The starting design was a 75-residue helical minibinder set against a ParB/RepB/Spo0J family partition protein from Deinococcus. All structures and outcomes described here were computed, not measured.

Target sequence: MTRRGHFDLSGISPDRVADWVDAYLRGPGGNVPFADGLKLAPRHWEGPNLVAVGDLQRCCGPEPEMEYVMPPTSWTDRVSRLVSHLQSGGLVPPLIVNRQEGVLSVRDGNHRLAALQGLGVAEVWVLEWGGTFRHGDTDWNRSQTPIDP

Starting binder: MKKFVLKEFERFLEKDIGFTDPEIRSVFRDALSLLEKGPNNVDRVVKHLEKTYGISEEDAKIIVAYVRFMMASMR

Modelled complex:
């Protein structure tokens, strides 16, 4: 299984994730209110990282427990088109996820995640933000953690 | 939309504006309801929040920006 065969990671560097996400969300077919919202506060970004599908929570879909419940026909049509795109060797951008209280919720890429799951992909590439960075409270004083580049 | 509320938004409403938990839920529901009518309603929602909750225009604009952010991050 070629994890990179389905994801376009070009132009994404770990130290520039925030800039890449901003440009992505402001691009064609974009999501300007999401991009503007990300600018309301400083963000701690991580990625690109491979994340097990089972560690991610979708926020939308046809399931009744979703934050945003979508009509099943509309959902299935979009997922099927993405499956066909991927089967043809097409690429998709990494998922944009939020970490809050240990939960990784998918905020951009819910249909992409479902399509990759239907193809049997075990891990997906993510770009993750964890809210406002707060000095020392969630990072445990990084000077005590062994440095591994 | 009961699951995705940013902690930083809740802290802004509580710490900077001084809203109680019921007021936080009220302003969020109120802004969400009005914004679902269309993105060109921003000025109207801002003025509504100023009047209903007795807050500054700047604070109302920040609330609207946060609610739009949370609405937009369900893709």
């Amino acid at each position: 299984m070629t994890r990179r065969g389905h994801f376009d990671l070009s132009g994404i560097s770990p130290d520039r994730v925030a800039d890449w996400v901003d440009a992505y969300l402001r691009g064609p077919g974009g999501n300007v209110p999401f991009a503007d919202g990300l600018k309301l506060a400083p963000r701690h970004w991580e990625g690109p990282n491979l994340v097990a599908v089972g560690d991610l929570q979708r926020c939308c879909g046809p399931e009744p427990e979703m934050e945003y419940v979508m009509p099943p026909t509309s959902w299935t049509d979009r997922v099927s088109r993405l499956v066909s795109h991927l089967q043809s060797g097409g690429l998709v951008p990494p998922l944009i996820v939020n970490r809050q209280e240990g939960v990784l919720s998918v905020r951009d890429g819910n249909h992409r995640l479902a399509a990759l799951q239907g193809l049997g992909v075990a891990e997906v590439w993510v770009l993750e933000w964890g809210g406002t960075f707060r000095h020392g409270d969630t990072d445990w004083n990084r000077s005590q953690t062994p440095i591994d580049p | 939309m009961k699951k995705f509320v940013l902690k930083e938004f809740e802290r802004f409403l509580e710490k900077d504006i001084g809203f109680t938990d019921p007021e936080i839920r009220s302003v969020f529901r109120d802004a969400l309801s009005l914004l679902e009518k269309g993105p060109n309603n921003v000025d109207r929602v801002v003025k509504h929040l100023e009047k209903t909750y007795g807050i500054s225009e700047e604070d109302a604009k920040i609330i609207v920006a946060y609610v739009r952010f949370m609405m937009a991050s369900m893709r």

Helix 4 of the binder supplied most of the interface. Its F69 lay among target F34, G37, L38 and W129, while A65 and Y66 rested on target L40, and R68 and A72 on target P33. The terminal R75 made backbone hydrogen bonds with target R107, G109 and N110. Helix 1 formed a second patch, including salt bridges from K7 to target E101 and from E8 to target R43.

## Candidate 1

A72Q+R75Q probably left the binder holding the target far less tightly, according to the prediction. The small A72 had fitted against target P33 and F34, and R75 had secured the end of the chain through its backbone. The variant could not be placed reliably, so crowding by the longer glutamine at 72 was only a possible cause. The starting design remained the running best.

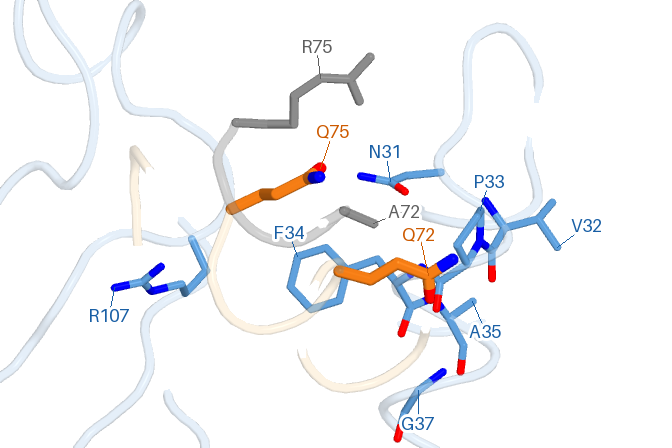
A72Q+R75Q laid onto the earlier pose near target N31, P33, F34 and R107, with old side chains gray, new ones orange and target residues blue. In every panel, a dashed line is a polar contact in that particular model; the description keeps to bonds found in a majority of the models.

## Candidate 2

Carrying V5Y+F69A+S73E+R75V, the modelled complex appeared far less stable than the running best, and no trustworthy pose emerged. Alanine removed the ring that F69 had set among hydrophobic target residues, and glutamate put a charge where S73 had touched target F34. Either could have been costly, but neither was separable from the replacements at 5 and 75.

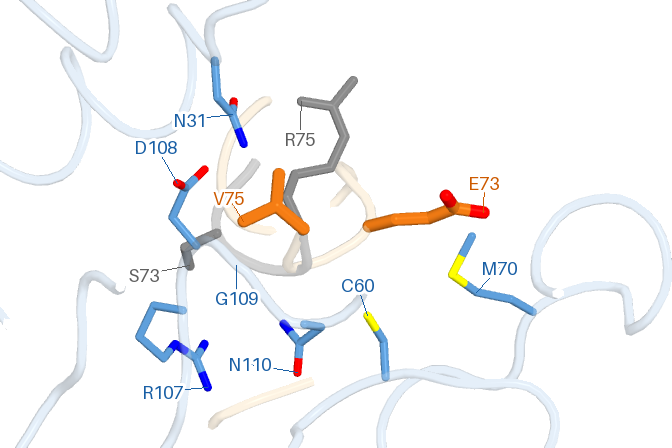
S73E and R75V with target N31, C60, R107 and N110.

## Candidate 3

For the binder carrying K3L+F69I, predicted association was strongly disfavored relative to the running best. The new contacts could not be established. K3 had only grazed target E67, so suspicion fell on position 69: isoleucine is hydrophobic too, but its branched shape may be a poor substitute for a broad, flat ring.

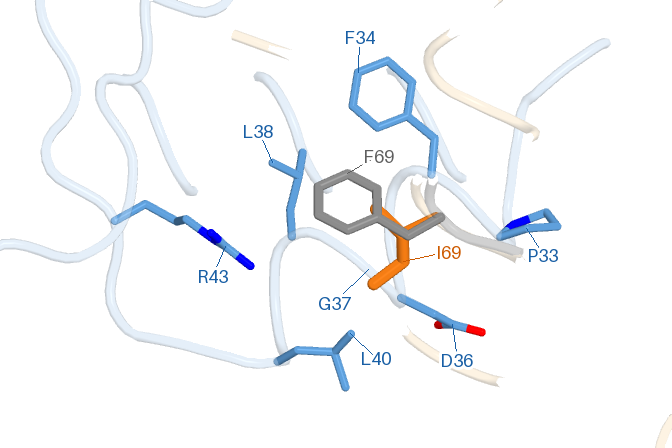
F69I laid onto the earlier pose beside target F34, G37 and L38.

## Candidate 4

The R68M+A72W+S73W+R75Q variant's computed binding fell far short of the running best. The original residues had met target P33 and F34 and the backbone around target R107. Two tryptophans in place of two small residues plausibly overfilled this region, although there was no dependable pose to confirm it.

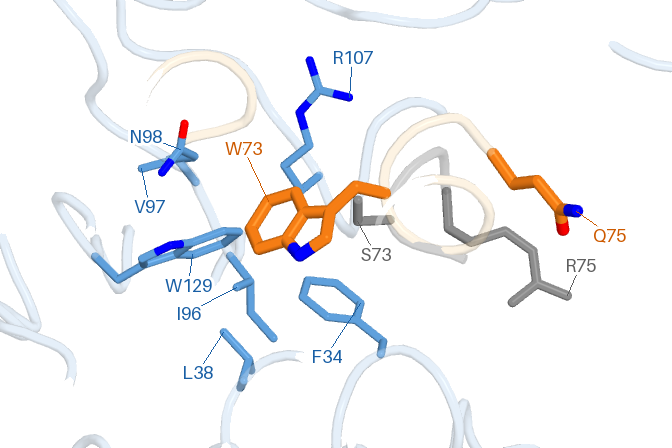
S73W and R75Q laid onto the earlier pose near target F34, R107 and W129.

## Candidate 5

With E8Y+F69M, interaction with the target was predicted to be heavily disfavored, and the binder found no convincing placement. Tyrosine lacked the charge that had paired E8 with target R43, while flexible methionine replaced the rigid ring at 69. Both patches may therefore have weakened together.

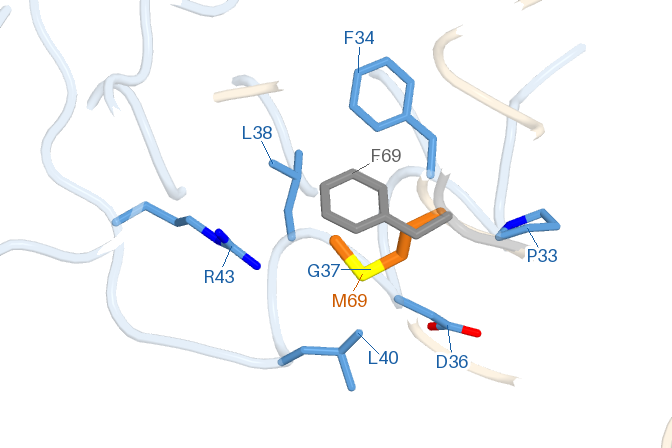
F69M laid onto the earlier pose beside target F34, G37, L38 and R43.

## Candidate 6

I'd call K7M+E8A+Y66K+M74N a predicted loser for binding the target. The binder shifted, and helix 1 gave up its salt bridges with target E101 and R43, with A8 now lying on target E67 and Y68. K66 exchanged packing on target L40 for a salt bridge with target D137, and position 74 moved from target C59 to Y68. The new contacts apparently did not repay those lost.

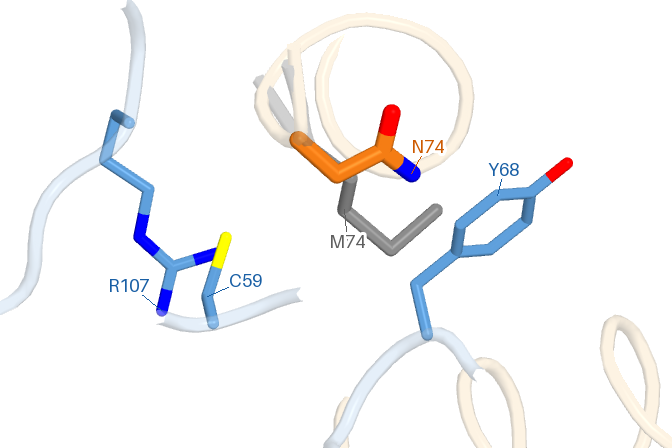
M74N with target C59, Y68 and R107.

## Candidate 7

A65T+R75Q probably left the binder gripping the target more tightly in the model, and this pair was carried forward as the running best. Threonine, slightly larger and more polar than alanine, kept the contact with target L40 and also reached target D36. Q75 retained the backbone pairing with target R107, G109 and N110, which needs no arginine side chain, and added packing on target D108.

As the pose shifted, helix 1 lost its hydrogen bonds to target Q100. Neither replacement could claim the gain alone, but the tolerance of R75Q here suggested that A72Q had been the trouble in candidate 1.

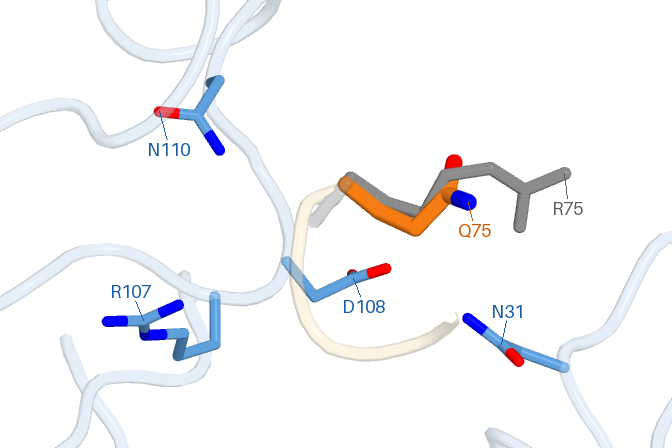
R75Q with target N31, R107, D108 and N110.

## Candidate 8

Carrying F4H+T65A, the predicted complex looked much less stable than the running best. H4 settled on target Q100, where F4 had made only glancing contacts elsewhere. Restoring alanine at 65 dropped the contact with target D36, and in the shifted pose Q75 lost its backbone bond to target G109. This fitted a useful role for T65, though the histidine could equally have done harm.

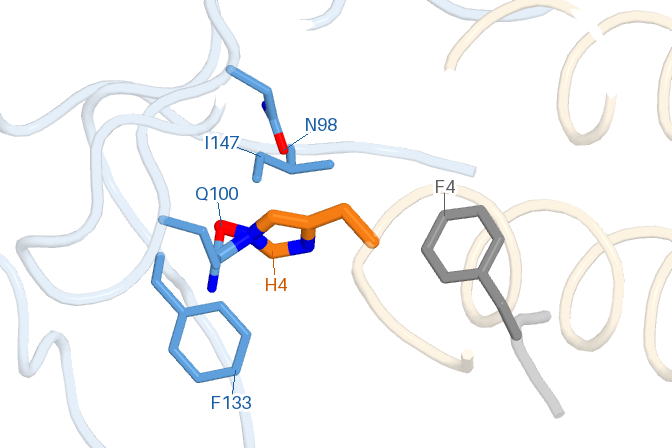
F4H near target N98 and Q100, with the old binder laid onto the new pose.

## Candidate 9

For the binder carrying K3R+V5R+K7W+E8K, computed association was strongly disfavored relative to the running best. R3 hydrogen-bonded to target Y68 and R5 to the backbone of target P64, while W7 found no lasting partner. Reversing the charge at 8 ended the salt bridge with target R43 and left K8 against target E67. The added positive charge may have drawn helix 1 into a poorer arrangement.

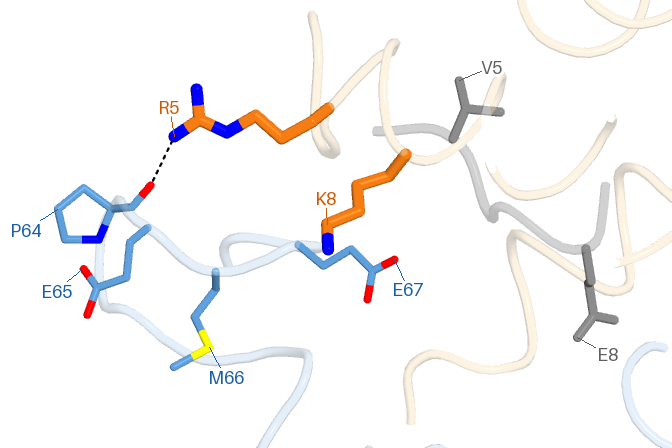
V5R and E8K near target P64 and E67, with the old binder laid onto the new pose.

## Candidate 10

The Y66E+F69W variant's predicted binding underperformed the running best by a wide margin, with no reliable pose to inspect. Glutamate put a charge where Y66 had covered the hydrophobic target L40. Tryptophan kept position 69 aromatic but may have been too large for the space beside target F34, G37 and L38.

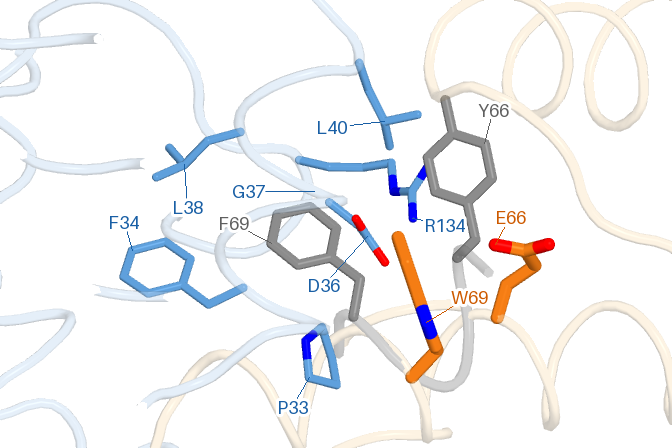
Y66E+F69W with target F34, G37, L38 and L40.

## Candidate 11

With V5S+M74K, interaction with the target was expected to be much less favorable, and the binder's position became uncertain. V5 had only brushed target Q144 and T145, whereas M74 had lain against target Y68. Placing a charged lysine at that packing site seemed the likelier cost.

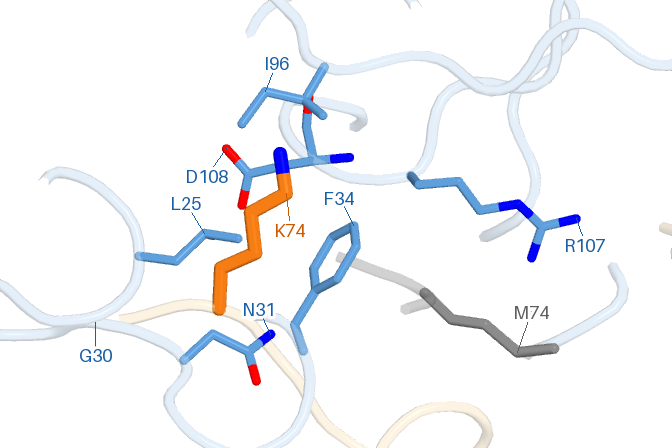
M74K laid onto the earlier pose near target N31, F34 and R107.

## Candidate 12

I'd call K3S+F4P+I55V+A72S a predicted winner for binding the target, and all four replacements entered the running best. At positions that had hardly engaged the target, S3 now hydrogen-bonded to target E67 and P4 rested on target N98 and R107. Serine followed by proline often suits the start of a helix, which may have helped seat this end.

V55 stayed out of the interface, and S72 was small enough to preserve alanine's contacts with target N31, P33 and F34. In the adjusted pose, S73 moved from target F34 to Y68, and Q75 lost its backbone bond with target R107.

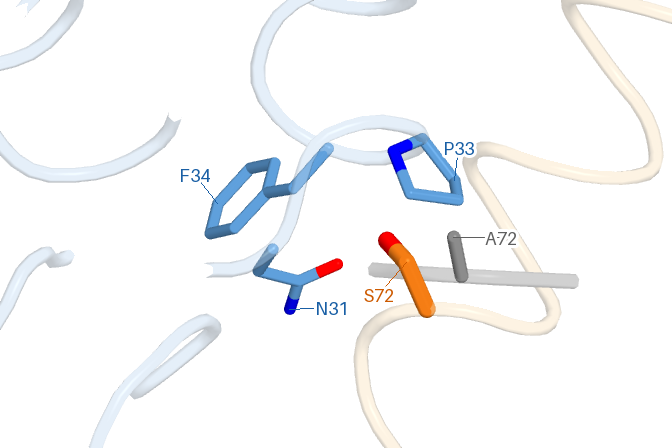
A72S with target N31, P33 and F34.

## Candidate 13

S3V+E58R+R68M+F69M probably loosened the binder's modelled hold on the target. Valine lost the hydrogen bond from position 3 to target E67, M68 only skimmed target P33, and R58 made no steady contact. M69 reached the same target residues as phenylalanine had, but P4 left target N98 and R107 as the pose shifted. The loss could thus have come from either helix.

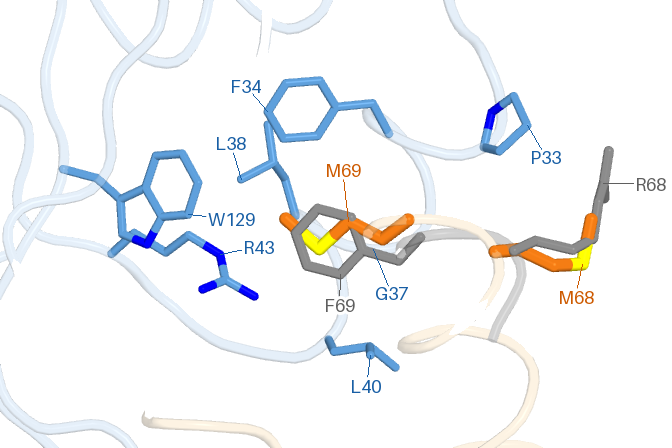
R68M and F69M with target P33, F34, L38 and W129.

## Candidate 14

Carrying V5E+S73I, the computed complex appeared more stable than the running best and took its place. V5 had lacked a steady partner, but E5 formed a salt bridge with target R107 and a hydrogen bond to target Y68, despite lying near the like-charged target E67. I73 gave up serine's hydrogen bond to the target R107 backbone and packed against both target F34 and Y68, aromatic neighbors that suit a hydrophobic side chain.

Binder S3 and M70 also came to pack on target Y68, and S3 switched its hydrogen bond there. Either replacement, or both, could have produced the gain.

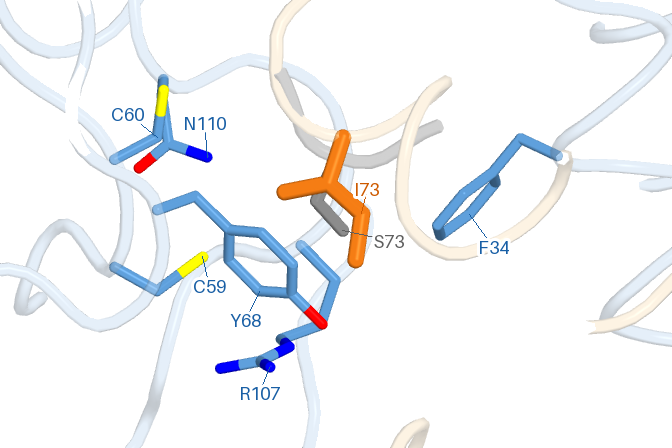
S73I with target F34, Y68 and R107.

## Candidate 15

For the binder carrying P4Q+S72Y, predicted association was far less favorable than for the running best. Q4 kept proline's contact with target Q100 but lost target R107. Y72 still met target N31 and P33, yet lost both the packing on target F34 and the hydrogen bond to its backbone. As with glutamine and tryptophan earlier, a large residue at 72 may have prevented a close approach.

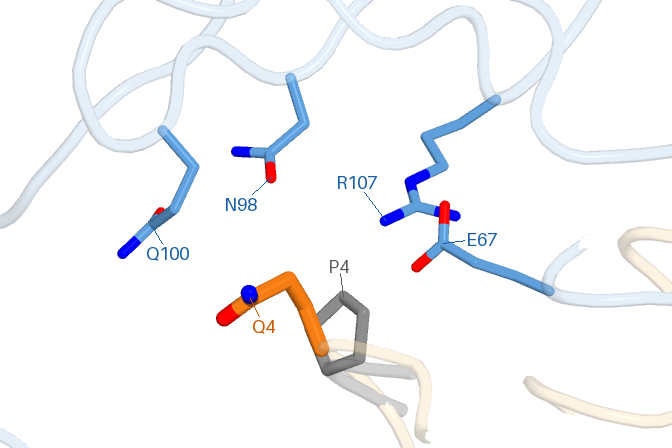
P4Q with target E67, N98, Q100 and R107.

## Candidate 16

The E10K+E14R+F28I+H48Y variant's modelled binding paralleled the running best, so it was not adopted. None of these positions held a steady target contact before or after, which probably explained why even two charge reversals mattered little. New contacts from P4 to target W129 and from Q75 to target H111 brought no evident benefit.

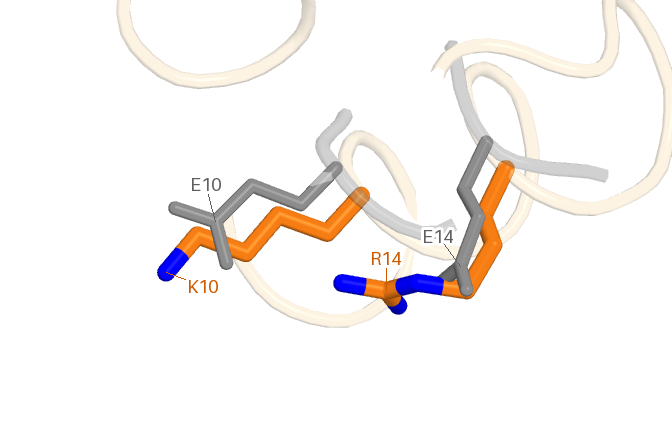
E10K and E14R, with no target residue close enough to be drawn.

## Candidate 17

With F69L+M74F, the computed interaction was strongly disfavored, and the binder took a different pose. L69 only grazed target N31, P33 and F34, losing the ring's packing on target F34, G37 and L38. F74 kept contact with target C60 and Y68 but lost target M70. The weakened anchor at 69 was a plausible cause, though it was not isolated.

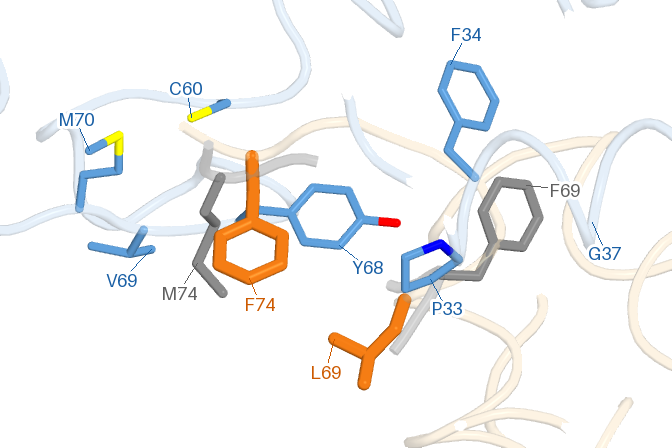
F69L+M74F with target P33, F34, C60 and Y68.

## Candidate 18

I'd call S3A+E5M neutral for predicted binding, and the running best stood. Both positions lost their hydrogen bonds to target Y68, and M5 packed on target R107 in place of the salt bridge. Relief of repulsion from target E67, along with new contacts from I73 to target R107 and Q75 to target R78, may have offset those losses.

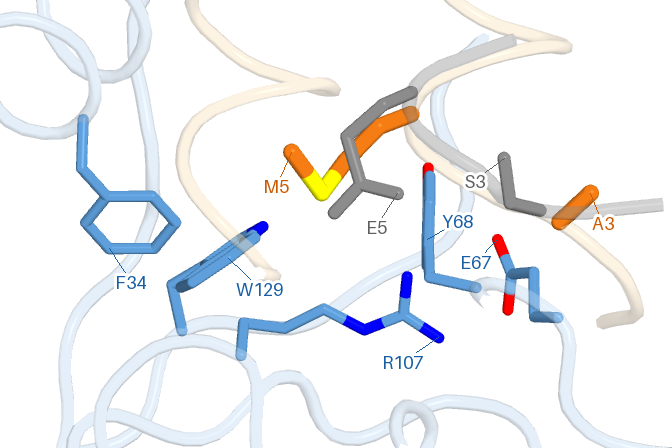
S3A+E5M with target E67, Y68 and R107.

## What the predictions favored

The best design overall was candidate 14, which carried K3S+F4P+V5E+I55V+A65T+A72S+S73I+R75Q. Its interface was confidently modelled, and it was predicted to bind far better than the start.

Final binder: MKSPELKEFERFLEKDIGFTDPEIRSVFRDALSLLEKGPNNVDRVVKHLEKTYGVSEEDAKIIVTYVRFMMSIMQ

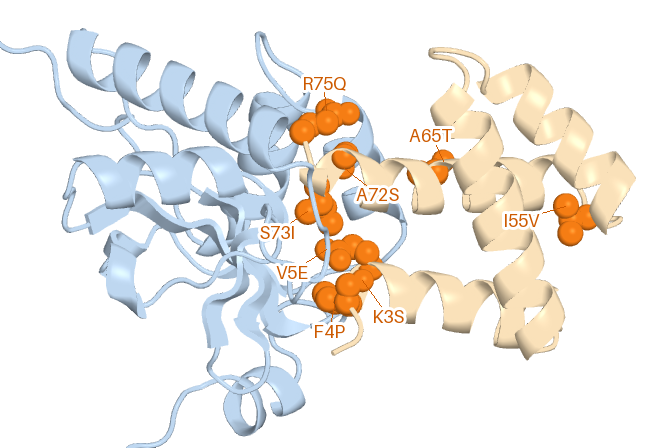
The whole final complex, with the target pale blue, the binder pale orange and side chains that differ from the start as orange spheres.

The predictions favored an interface carried by binder helix 4, with phenylalanine at 69 against target F34, G37 and L38. Every candidate that replaced it lost ground, although always alongside other replacements. Around it, the preferred pattern was threonine at 65 and tyrosine at 66 on target L40, arginine at 68 on target P33, and a small alanine or serine at 72. Hydrophobic I73 and M74 met target Y68, and glutamine served at 75.

Near helix 1, the favored design had proline at 4 against target Q100 and R107, and glutamate at 8 paired with target R43. Binder positions 3 and 5 were more forgiving, accepting either serine and glutamate or alanine and methionine. As far as grouped replacements could show, the predictions argued against bulk at 72, charge at 66 or 74, and loss of the acid at 8 or the phenylalanine at 69.